Designing a nanobody against a Pseudomonas HTH LytTR-type domain protein

How does a binder grip a helix on which oily side chains sit next to acidic ones? Covering the oily groups releases water and is usually favorable, but covering a carboxylate is costly unless it gets a polar partner. That is the problem posed by this site on an HTH LytTR-type domain-containing protein from Pseudomonas.

The target sequence is: MKASEELHADYIQSTYRRKVVRVLIEDISHFKAEQKYVVVYHDGGELLLNTPLIEIECIYADRVVRAHRNALVMHERLQSFRHPNEYRGVLAAVHVAGQAEPIDVSRRYTPSVRKAVEQAIAKRAQAGETP

The starting nanobody is: QVQLQESGGGLVQAGGSLRLSCAASGGTISNFSFGWFRQAPGKEREFVAASFTNGGRTYYADSVRGRFTISRDNAKNTVYLEMNSLKPEDTAVYYCAAVRESRGGSSDGDYKKFWGQGTQVTVSS

Predicted structure:
């Protein structure tokens, strides 16, 4: 499947062994770039894309934040921000809904990720006021 | 610090054409991937078109494919959206967005992702 056919407004799809697999955007937690592919992590598992990470970031610019040079996180999945400990060389990290392990946040992207987490928390607090 | 300014919106009859511009300042567009997004009243903002730096690839939402064309003019530091065969459902505020990796240097903040202020397009039936 061509990269141009993988990304859509409400879903992402891929073909790996002549079978098309589709995942709703709402079911996706994050993306990680690997050697050949970008891995989409979602509630049902993993999906491999031929689309480069920067192109995914551009198309879904309204919905993702970059945590690391090789990682994007969906805004709706941001739970909490773990502060870095520069004294011990520990990177910042973000906890992501649907994932047990936090995603490391590089120093370069820390300001934008912290802001995105704060906005996600604030948005949930407002939504909780209108059950 | 990159700033984006859209222009070229207006009122046009159905079936007509319009060209939007997104002028960038504070950096060259050759280092950016660009997207056009739109938001109709009462709807969430949606993706329209993208122009990627790698390989010069473009991408279009299904609703505009074949009618809209995204392009760049590096000399003018500007990105365009040519809209043909316009329909009333294309009525929206159109936004330009730019994405790049940080190159380091002076200020590193969160300038990697930038949005314009929007330009209104109204298509009358």
């Amino acid at each position: 499947m061509k990269a141009s056919e993988e990304l859509h407004a409400d879903y992402i799809q891929s073909t790996y062994r002549r079978k098309v697999v589709r995942v709703l955007i709402e079911d996706i937690s994050h993306f990680k770039a690997e050697q050949k592919y970008v891995v989409v992590y979602h509630d049902g598992g993993e999906l491999l894309l031929n689309t480069p990470l920067i192109e995914i970031e551009c198309i879904y610019a309204d919905r993702v934040v970059r945590a690391h040079r090789n990682a994007l996180v969906m805004h709706e999945r941001l739970q909490s921000f773990r502060h870095p400990n520069e004294y011990r060389g520990v990177l910042a990290a973000v906890h992501v809904a649907g994932q047990a392990e936090p995603i490391d946040v590089s120093r370069r992207y820390t300001p934008s990720v912290r802001k995105a987490v704060e906005q996600a928390i604030a948005k949930r607090a407002q939504a909780g006021e209108t059950p | 610090q990159v700033q984006l300014q859209e222009s070229g919106g207006g009122l046009v009859q159905a079936g007509g054409s319009l060209r939007l511009s997104c002028a960038a300042s504070g950096g060259t567009i050759s280092n950016f991937s660009f997207g056009w997004f739109r938001q109709a009243p009462g709807k969430e903002r949606e993706f329209v078109a993208a122009s990627f730096t790698n390989g010069g690839r473009t991408y279009y939402a299904d609703s505009v494919r074949g009618r809209f064309t995204i392009s760049r003019d590096n000399a003018k530091n500007t990105v365009y959206l040519e809209m043909n065969s316009l329909k009333p459902e294309d009525t929206a505020v159109y936004y330009c967005a730019a994405v790049r990796e940080s190159r380091g240097g002076s200020s590193d903040g969160d300038y990697k992702k930038f949005w314009g202020q929007g330009t209104q397009v109204t298509v009358s039936s």

Every structure and outcome here is a prediction model's informed guess, and none is a measurement.

At the start, the binder's framework residues F37 and F47 rest on target I59, while S33, F52 and V99, from the loops CDR1, CDR2 and CDR3 respectively, surround target C58. Binder R57 and R45 form salt bridges with target E55 and D62. Each candidate makes its replacements in the binder, beginning from the best design so far.

Q: In CDR2, F52 covers target E55, C58 and I59, while Y59 touches target S4 and I59 and hydrogen-bonds to the L7 backbone. What do F52H and Y59W do?

A: The candidate ranks far worse, and the complex cannot be modelled reliably. Histidine is more polar than phenylalanine, and tryptophan is bulkier than tyrosine and lacks its hydroxyl, so either could be responsible.

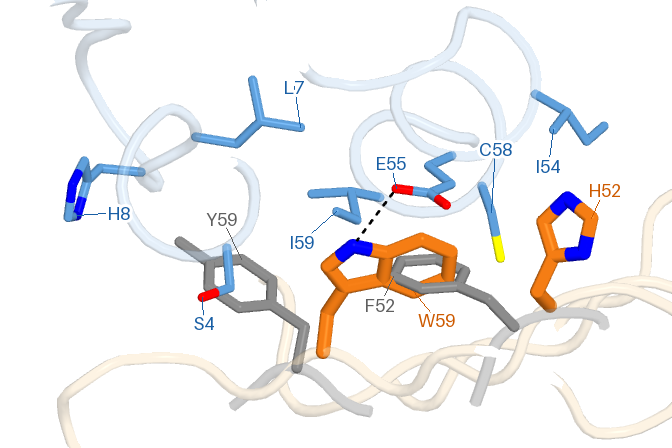
F52H and Y59W near target S4, L7, E55 and I59, with old side chains gray, new ones orange and target residues blue. Dashes in these pictures mark polar contacts in a single prediction; the text follows the consensus of the predictions, so the two can differ.

Q: Suppose F52H comes instead with S33L, replacing a serine that touches target C58. What then?

A: This is expected to reduce affinity. L33 spans target I54, E55 and C58, and H52 hydrogen-bonds to E55 but leaves C58 and I59. The new contacts may not repay the cost of shielding the glutamate from water.

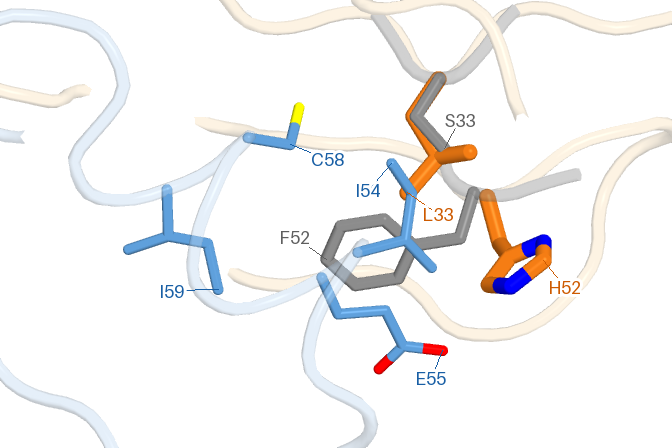
S33L and F52H beside target I54, E55, C58 and I59.

Q: What if the rings resting on target I59 change through F52Y and Y59W?

A: Binding is predicted to be much weaker, with no trustworthy pose. Both candidates containing W59 fail this way, which casts suspicion on its bulk, although both also alter position 52.

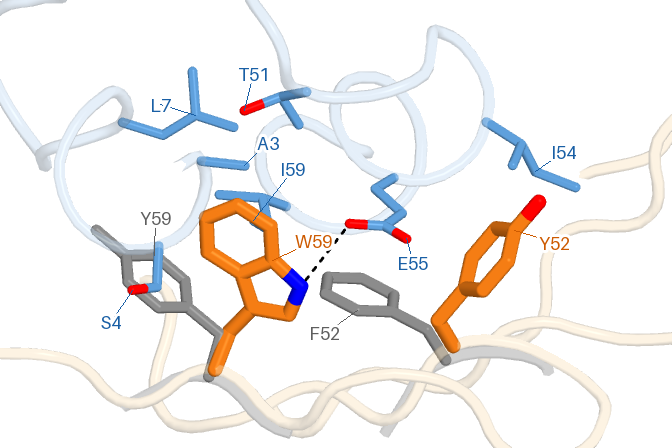
F52Y and Y59W near target S4, L7, E55 and I59.

Q: F34 in CDR1 only grazes target C58, and R57 in CDR2 pairs with target E55. How do F34R and R57K fare?

A: They rank worse. K57 keeps the salt bridge, and R34 finds no lasting partner. Elsewhere, binder D62 gains a hydrogen bond to target H8, but binder R45 loses its bridge to target D62. Perhaps F34 supports the loop from within.

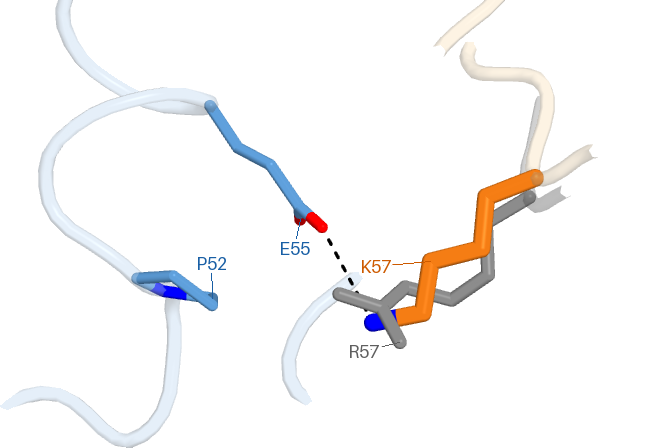
R57K beside target P52 and E55.

Q: K113 in CDR3 hydrogen-bonds to the backbone of target A61 and V64. What follows from K113D, together with F52V at the ring covering target C58?

A: The pair is predicted to be very damaging, and no clear pose emerges. Aspartate cannot donate hydrogen bonds to backbone carbonyls as lysine can, a plausible cause, though the valine may contribute.

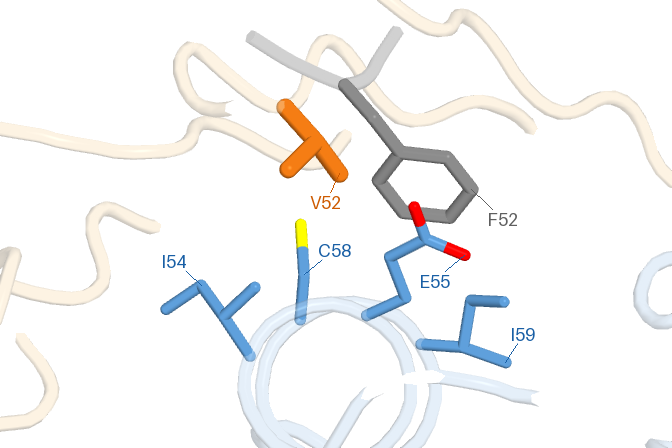
F52V against target I54, E55, C58 and I59.

Q: Also in CDR3, S102 brushes target R108, and S107 has no regular contact. What about S102W and S107D?

A: These are expected to enhance affinity, and both are carried forward. W102 lies against target R69, R108 and Y109, and binder Y111 also meets R108. An indole suits arginines, whose flat, positive ends stack on aromatic rings. D107 hardly reaches target R108, but its negative charge may help.

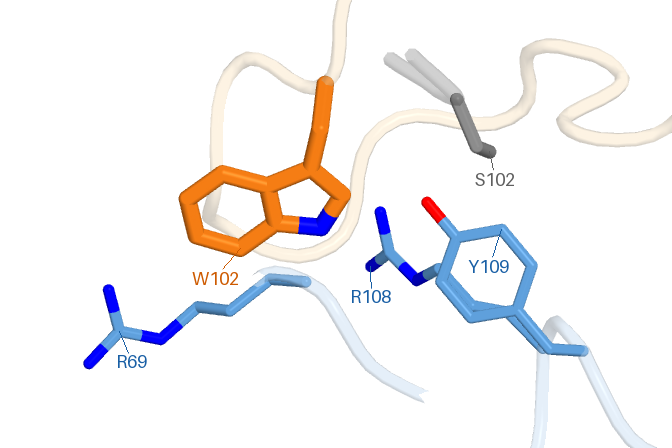
S102W among target R69, R108 and Y109, with the old binder laid onto the new pose.

Q: F52 still covers the target helix, and K112 in CDR3 just reaches target S112. What do F52G and K112H bring?

A: The candidate ranks better and becomes the best design so far. G52 only skims target E55, and H112 has no stable contact. However, binder T53 now meets target I54, R57 meets target P52, and Y59 trades its hydrogen bond to target L7 for one to E55. Removing the ring may let CDR2 settle against the helix, although the histidine's share is unknown.

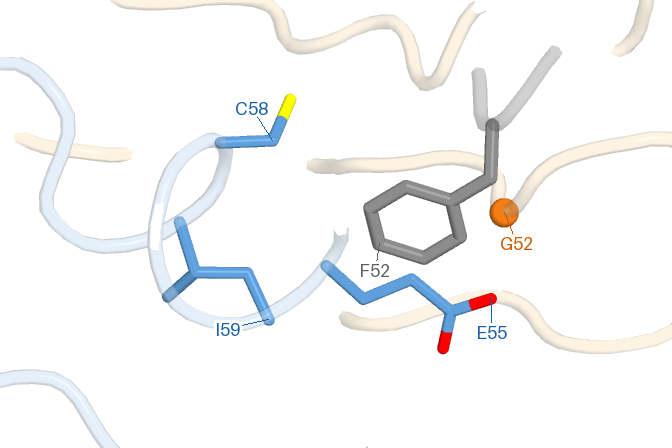
F52G facing target E55, C58 and I59.

Q: Y59 now touches target S4, T51 and I59 as well as bonding to E55, whereas Y111 in CDR3 has no steady partner. How do Y59L and Y111I compare?

A: They are far inferior by the score. L59 retains only target I59, and I111 stays unengaged. Leucine probably lacks the reach, as well as the hydroxyl, that this mixed surface favors.

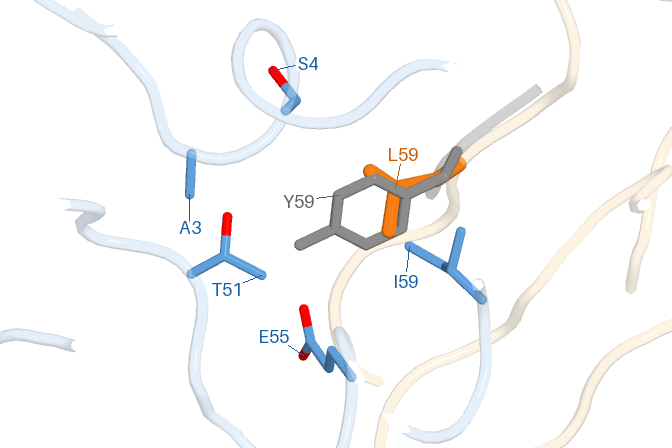
Y59L near target S4, T51, E55 and I59.

Q: What if Y111I comes with G109P, at a CDR3 glycine that grazes target R108?

A: The ranking is about the same, and neither is kept. P109 stays marginal and I111 makes no lasting contact. Since isoleucine appears tolerated here, Y59L is the likelier cause of the previous loss.

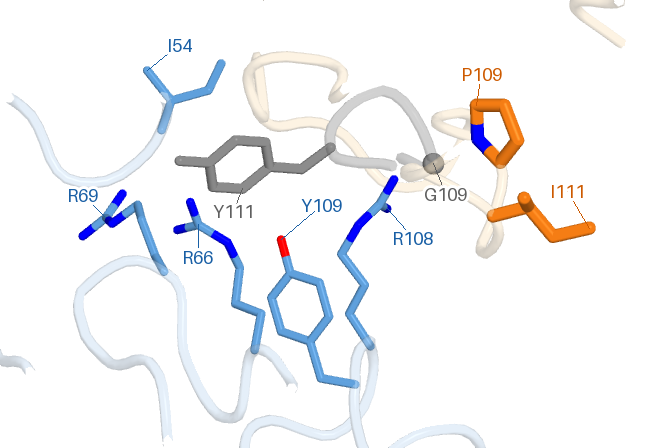
G109P and Y111I with target R66, R69, R108 and Y109.

Q: G35 in CDR1 lies at the edge of target C58, and D110 in CDR3 at the edge of target R108. What happens with G35R and D110Q?

A: Predicted affinity falls sharply, and the binder's placement becomes uncertain. There may be no room for arginine at position 35, and losing an acid near target R108 could add to the cost.

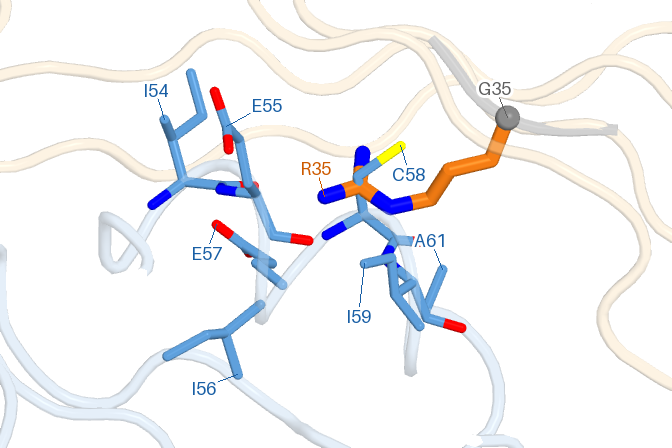
G35R near target E57, C58 and I59, with the variant laid onto the earlier design's pose.

Q: In CDR2, A50 lightly touches target C58 and I59, as G52 does target E55. How about A50M and G52K?

A: This candidate ranks far worse and has no dependable pose. Long side chains may crowd the space where CDR2 approaches the helix, even though lysine complements the glutamate's charge.

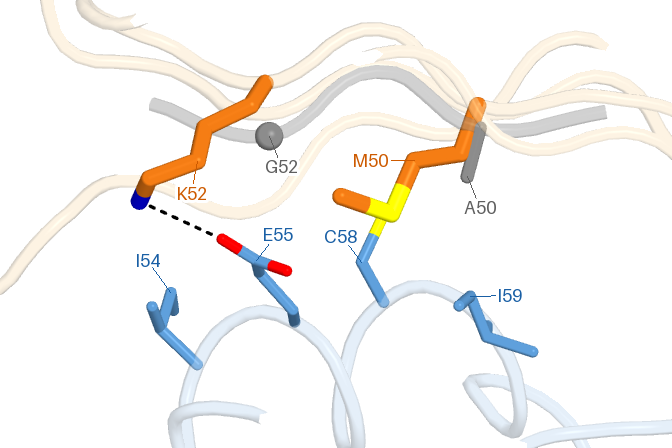
A50M and G52K facing target E55, C58 and I59.

Q: S33 now sits against target I54 and C58, while Y111 remains unengaged. What is the effect of S33K and Y111F?

A: The design is predicted to bind much more weakly. K33 keeps the serine's contacts, but binder R45 loses its salt bridge, and binder T53 and R57 leave target I54 and P52. A long, charged chain on this nonpolar patch probably shifts the binder.

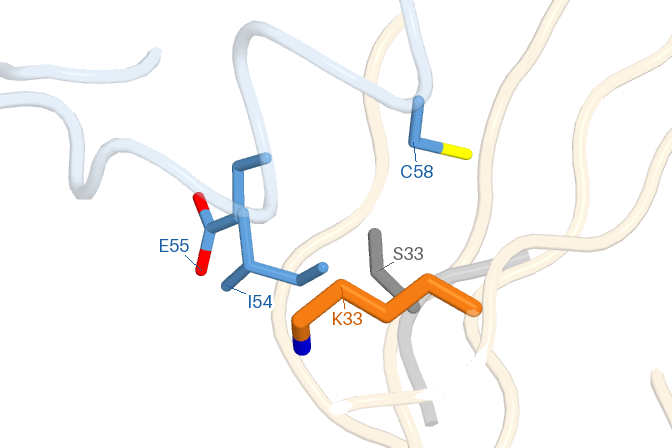
S33K beside target I54, E55 and C58.

Q: V99 nestles against target I54, E57 and C58. What comes of V99A combined with G52F, at the glycine skimming target E55?

A: The result is far inferior by the score. F52 regains target E55 and C58, but A99 loses the valine's contacts, and binder S33 and F37 part from target C58 and I59. The shorter side chain may leave a cavity while the ring props the surfaces apart.

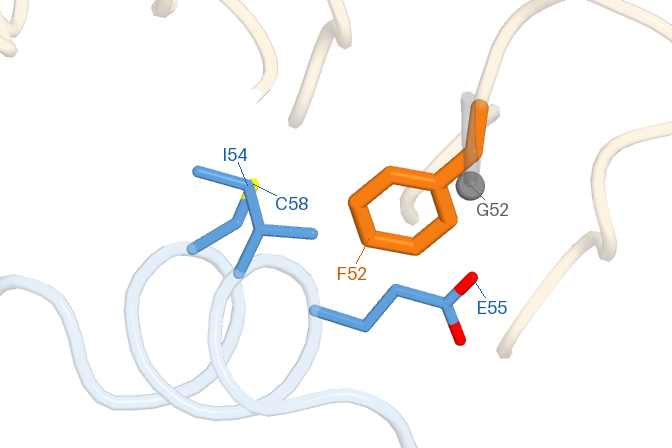
G52F against target I54, E55 and C58.

Q: R57 touches target P52 and bridges to E55, while G109 remains close to target R108. What do R57N and G109S change?

A: They are predicted to be tolerated, with no clear gain, and are not adopted. N57 hydrogen-bonds to target E55, and S109 touches target Y109. A neutral donor seems an adequate partner for this glutamate.

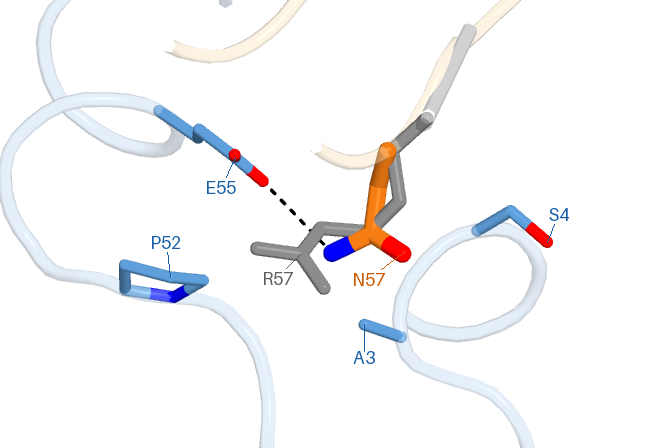
R57N near target S4, P52 and E55.

Q: And if R57N accompanies S33V, at the serine lying on target I54 and C58?

A: This pair is predicted to bind more tightly, and both replacements are kept. V33 covers target I54, E55 and C58, while N57 again bonds to E55. Because the previous R57N candidate changes little, valine is the likelier source of the gain. Its compact, nonpolar shape may suit the patch; the earlier leucine reaches the same residues but is larger and comes with F52H.

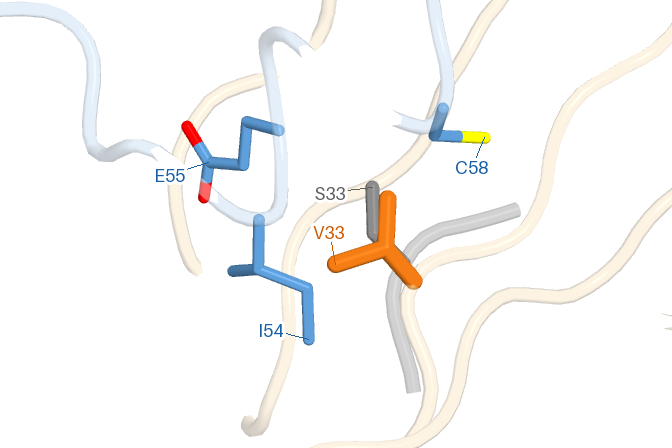
S33V beside target I54, E55 and C58.

Q: Next door, F34 and G35 make only glancing contact with target C58. How do F34T and G35Y fare?

A: They rank far worse, leaving no convincing pose. Both large residues tried at position 35 accompany this result, suggesting crowding, though losing F34 could also unsettle the loop.

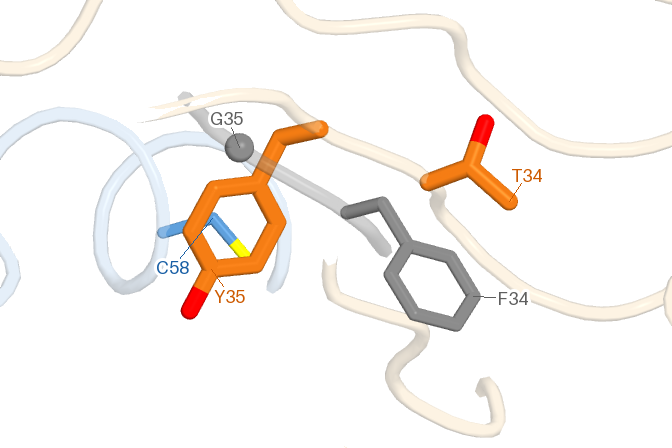
F34T and G35Y near target C58.

Q: In the best design so far, W102 rests on target R69 and R108, while H112 now hydrogen-bonds to target E57 and touches Y109. What about W102A and H112Y?

A: Affinity is expected to drop greatly, and the modelled pose is unreliable. Alanine cannot replace the indole's surface, and tyrosine may not reproduce histidine's bonding geometry. Their effects cannot be separated.

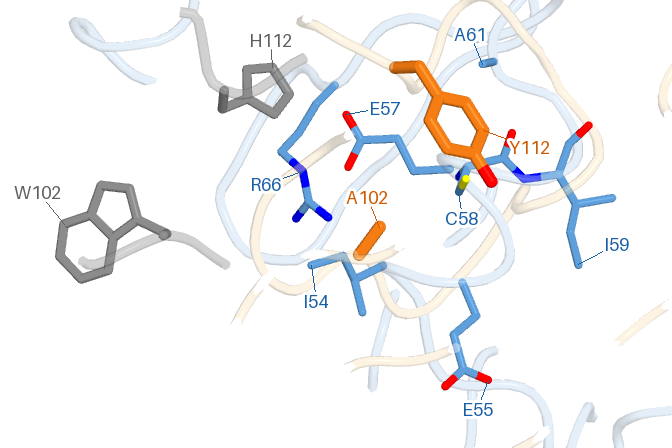
W102A and H112Y with target I54, E57, C58 and R66, the variant laid onto the earlier design's pose.

Q: T58 in CDR2 brushes target S4, and D107 uses its backbone to hydrogen-bond to target R108. What do T58Y and D107W do?

A: The ranking hardly moves, and neither is retained. Y58 stays peripheral, W107 meets target R107, and binder W102 loses target R69. The gained and lost contacts may cancel.

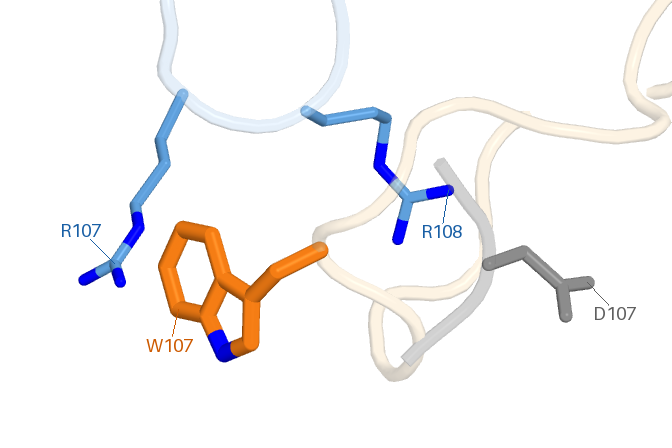
D107W near target R107 and R108, with the old binder laid onto the new pose.

The overall best design carries S33V, F52G, R57N, S102W, S107D and K112H. It ranks far better than the start, and its interface is predicted with confidence.

Its sequence is: QVQLQESGGGLVQAGGSLRLSCAASGGTISNFVFGWFRQAPGKEREFVAASGTNGGNTYYADSVRGRFTISRDNAKNTVYLEMNSLKPEDTAVYYCAAVREWRGGSDDGDYHKFWGQGTQVTVSS

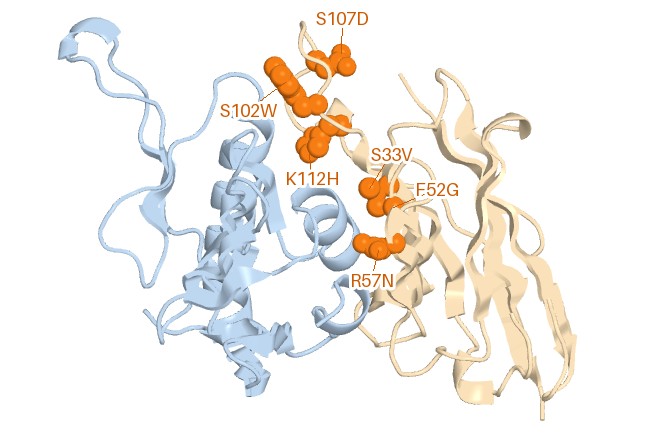
The final complex, with the target pale blue, the binder pale orange and side chains that differ from the start as orange spheres.

The predictions favor a close, nonpolar cover for the target helix: compact valines at binder positions 33 and 99 over target I54 and C58, and framework aromatics F37, F47 and W115 around target I59 and A61. They also favor a polar partner for each neighboring acid, with binder Y59 and N57 on target E55, binder H112 on target E57, and binder R45 on target D62. Binder K113 supplies a donor for the target backbone, and W102 offers a broad ring to target R69 and R108.

Because replacements come in pairs, individual roles remain inferences. Still, the predictions favor keeping binder positions 35, 50 and 52 small and preserving F34, Y59, V99 and W102, while avoiding lysine at 33 and an acid at 113. Binder positions 58, 107 and 109 appear more forgiving.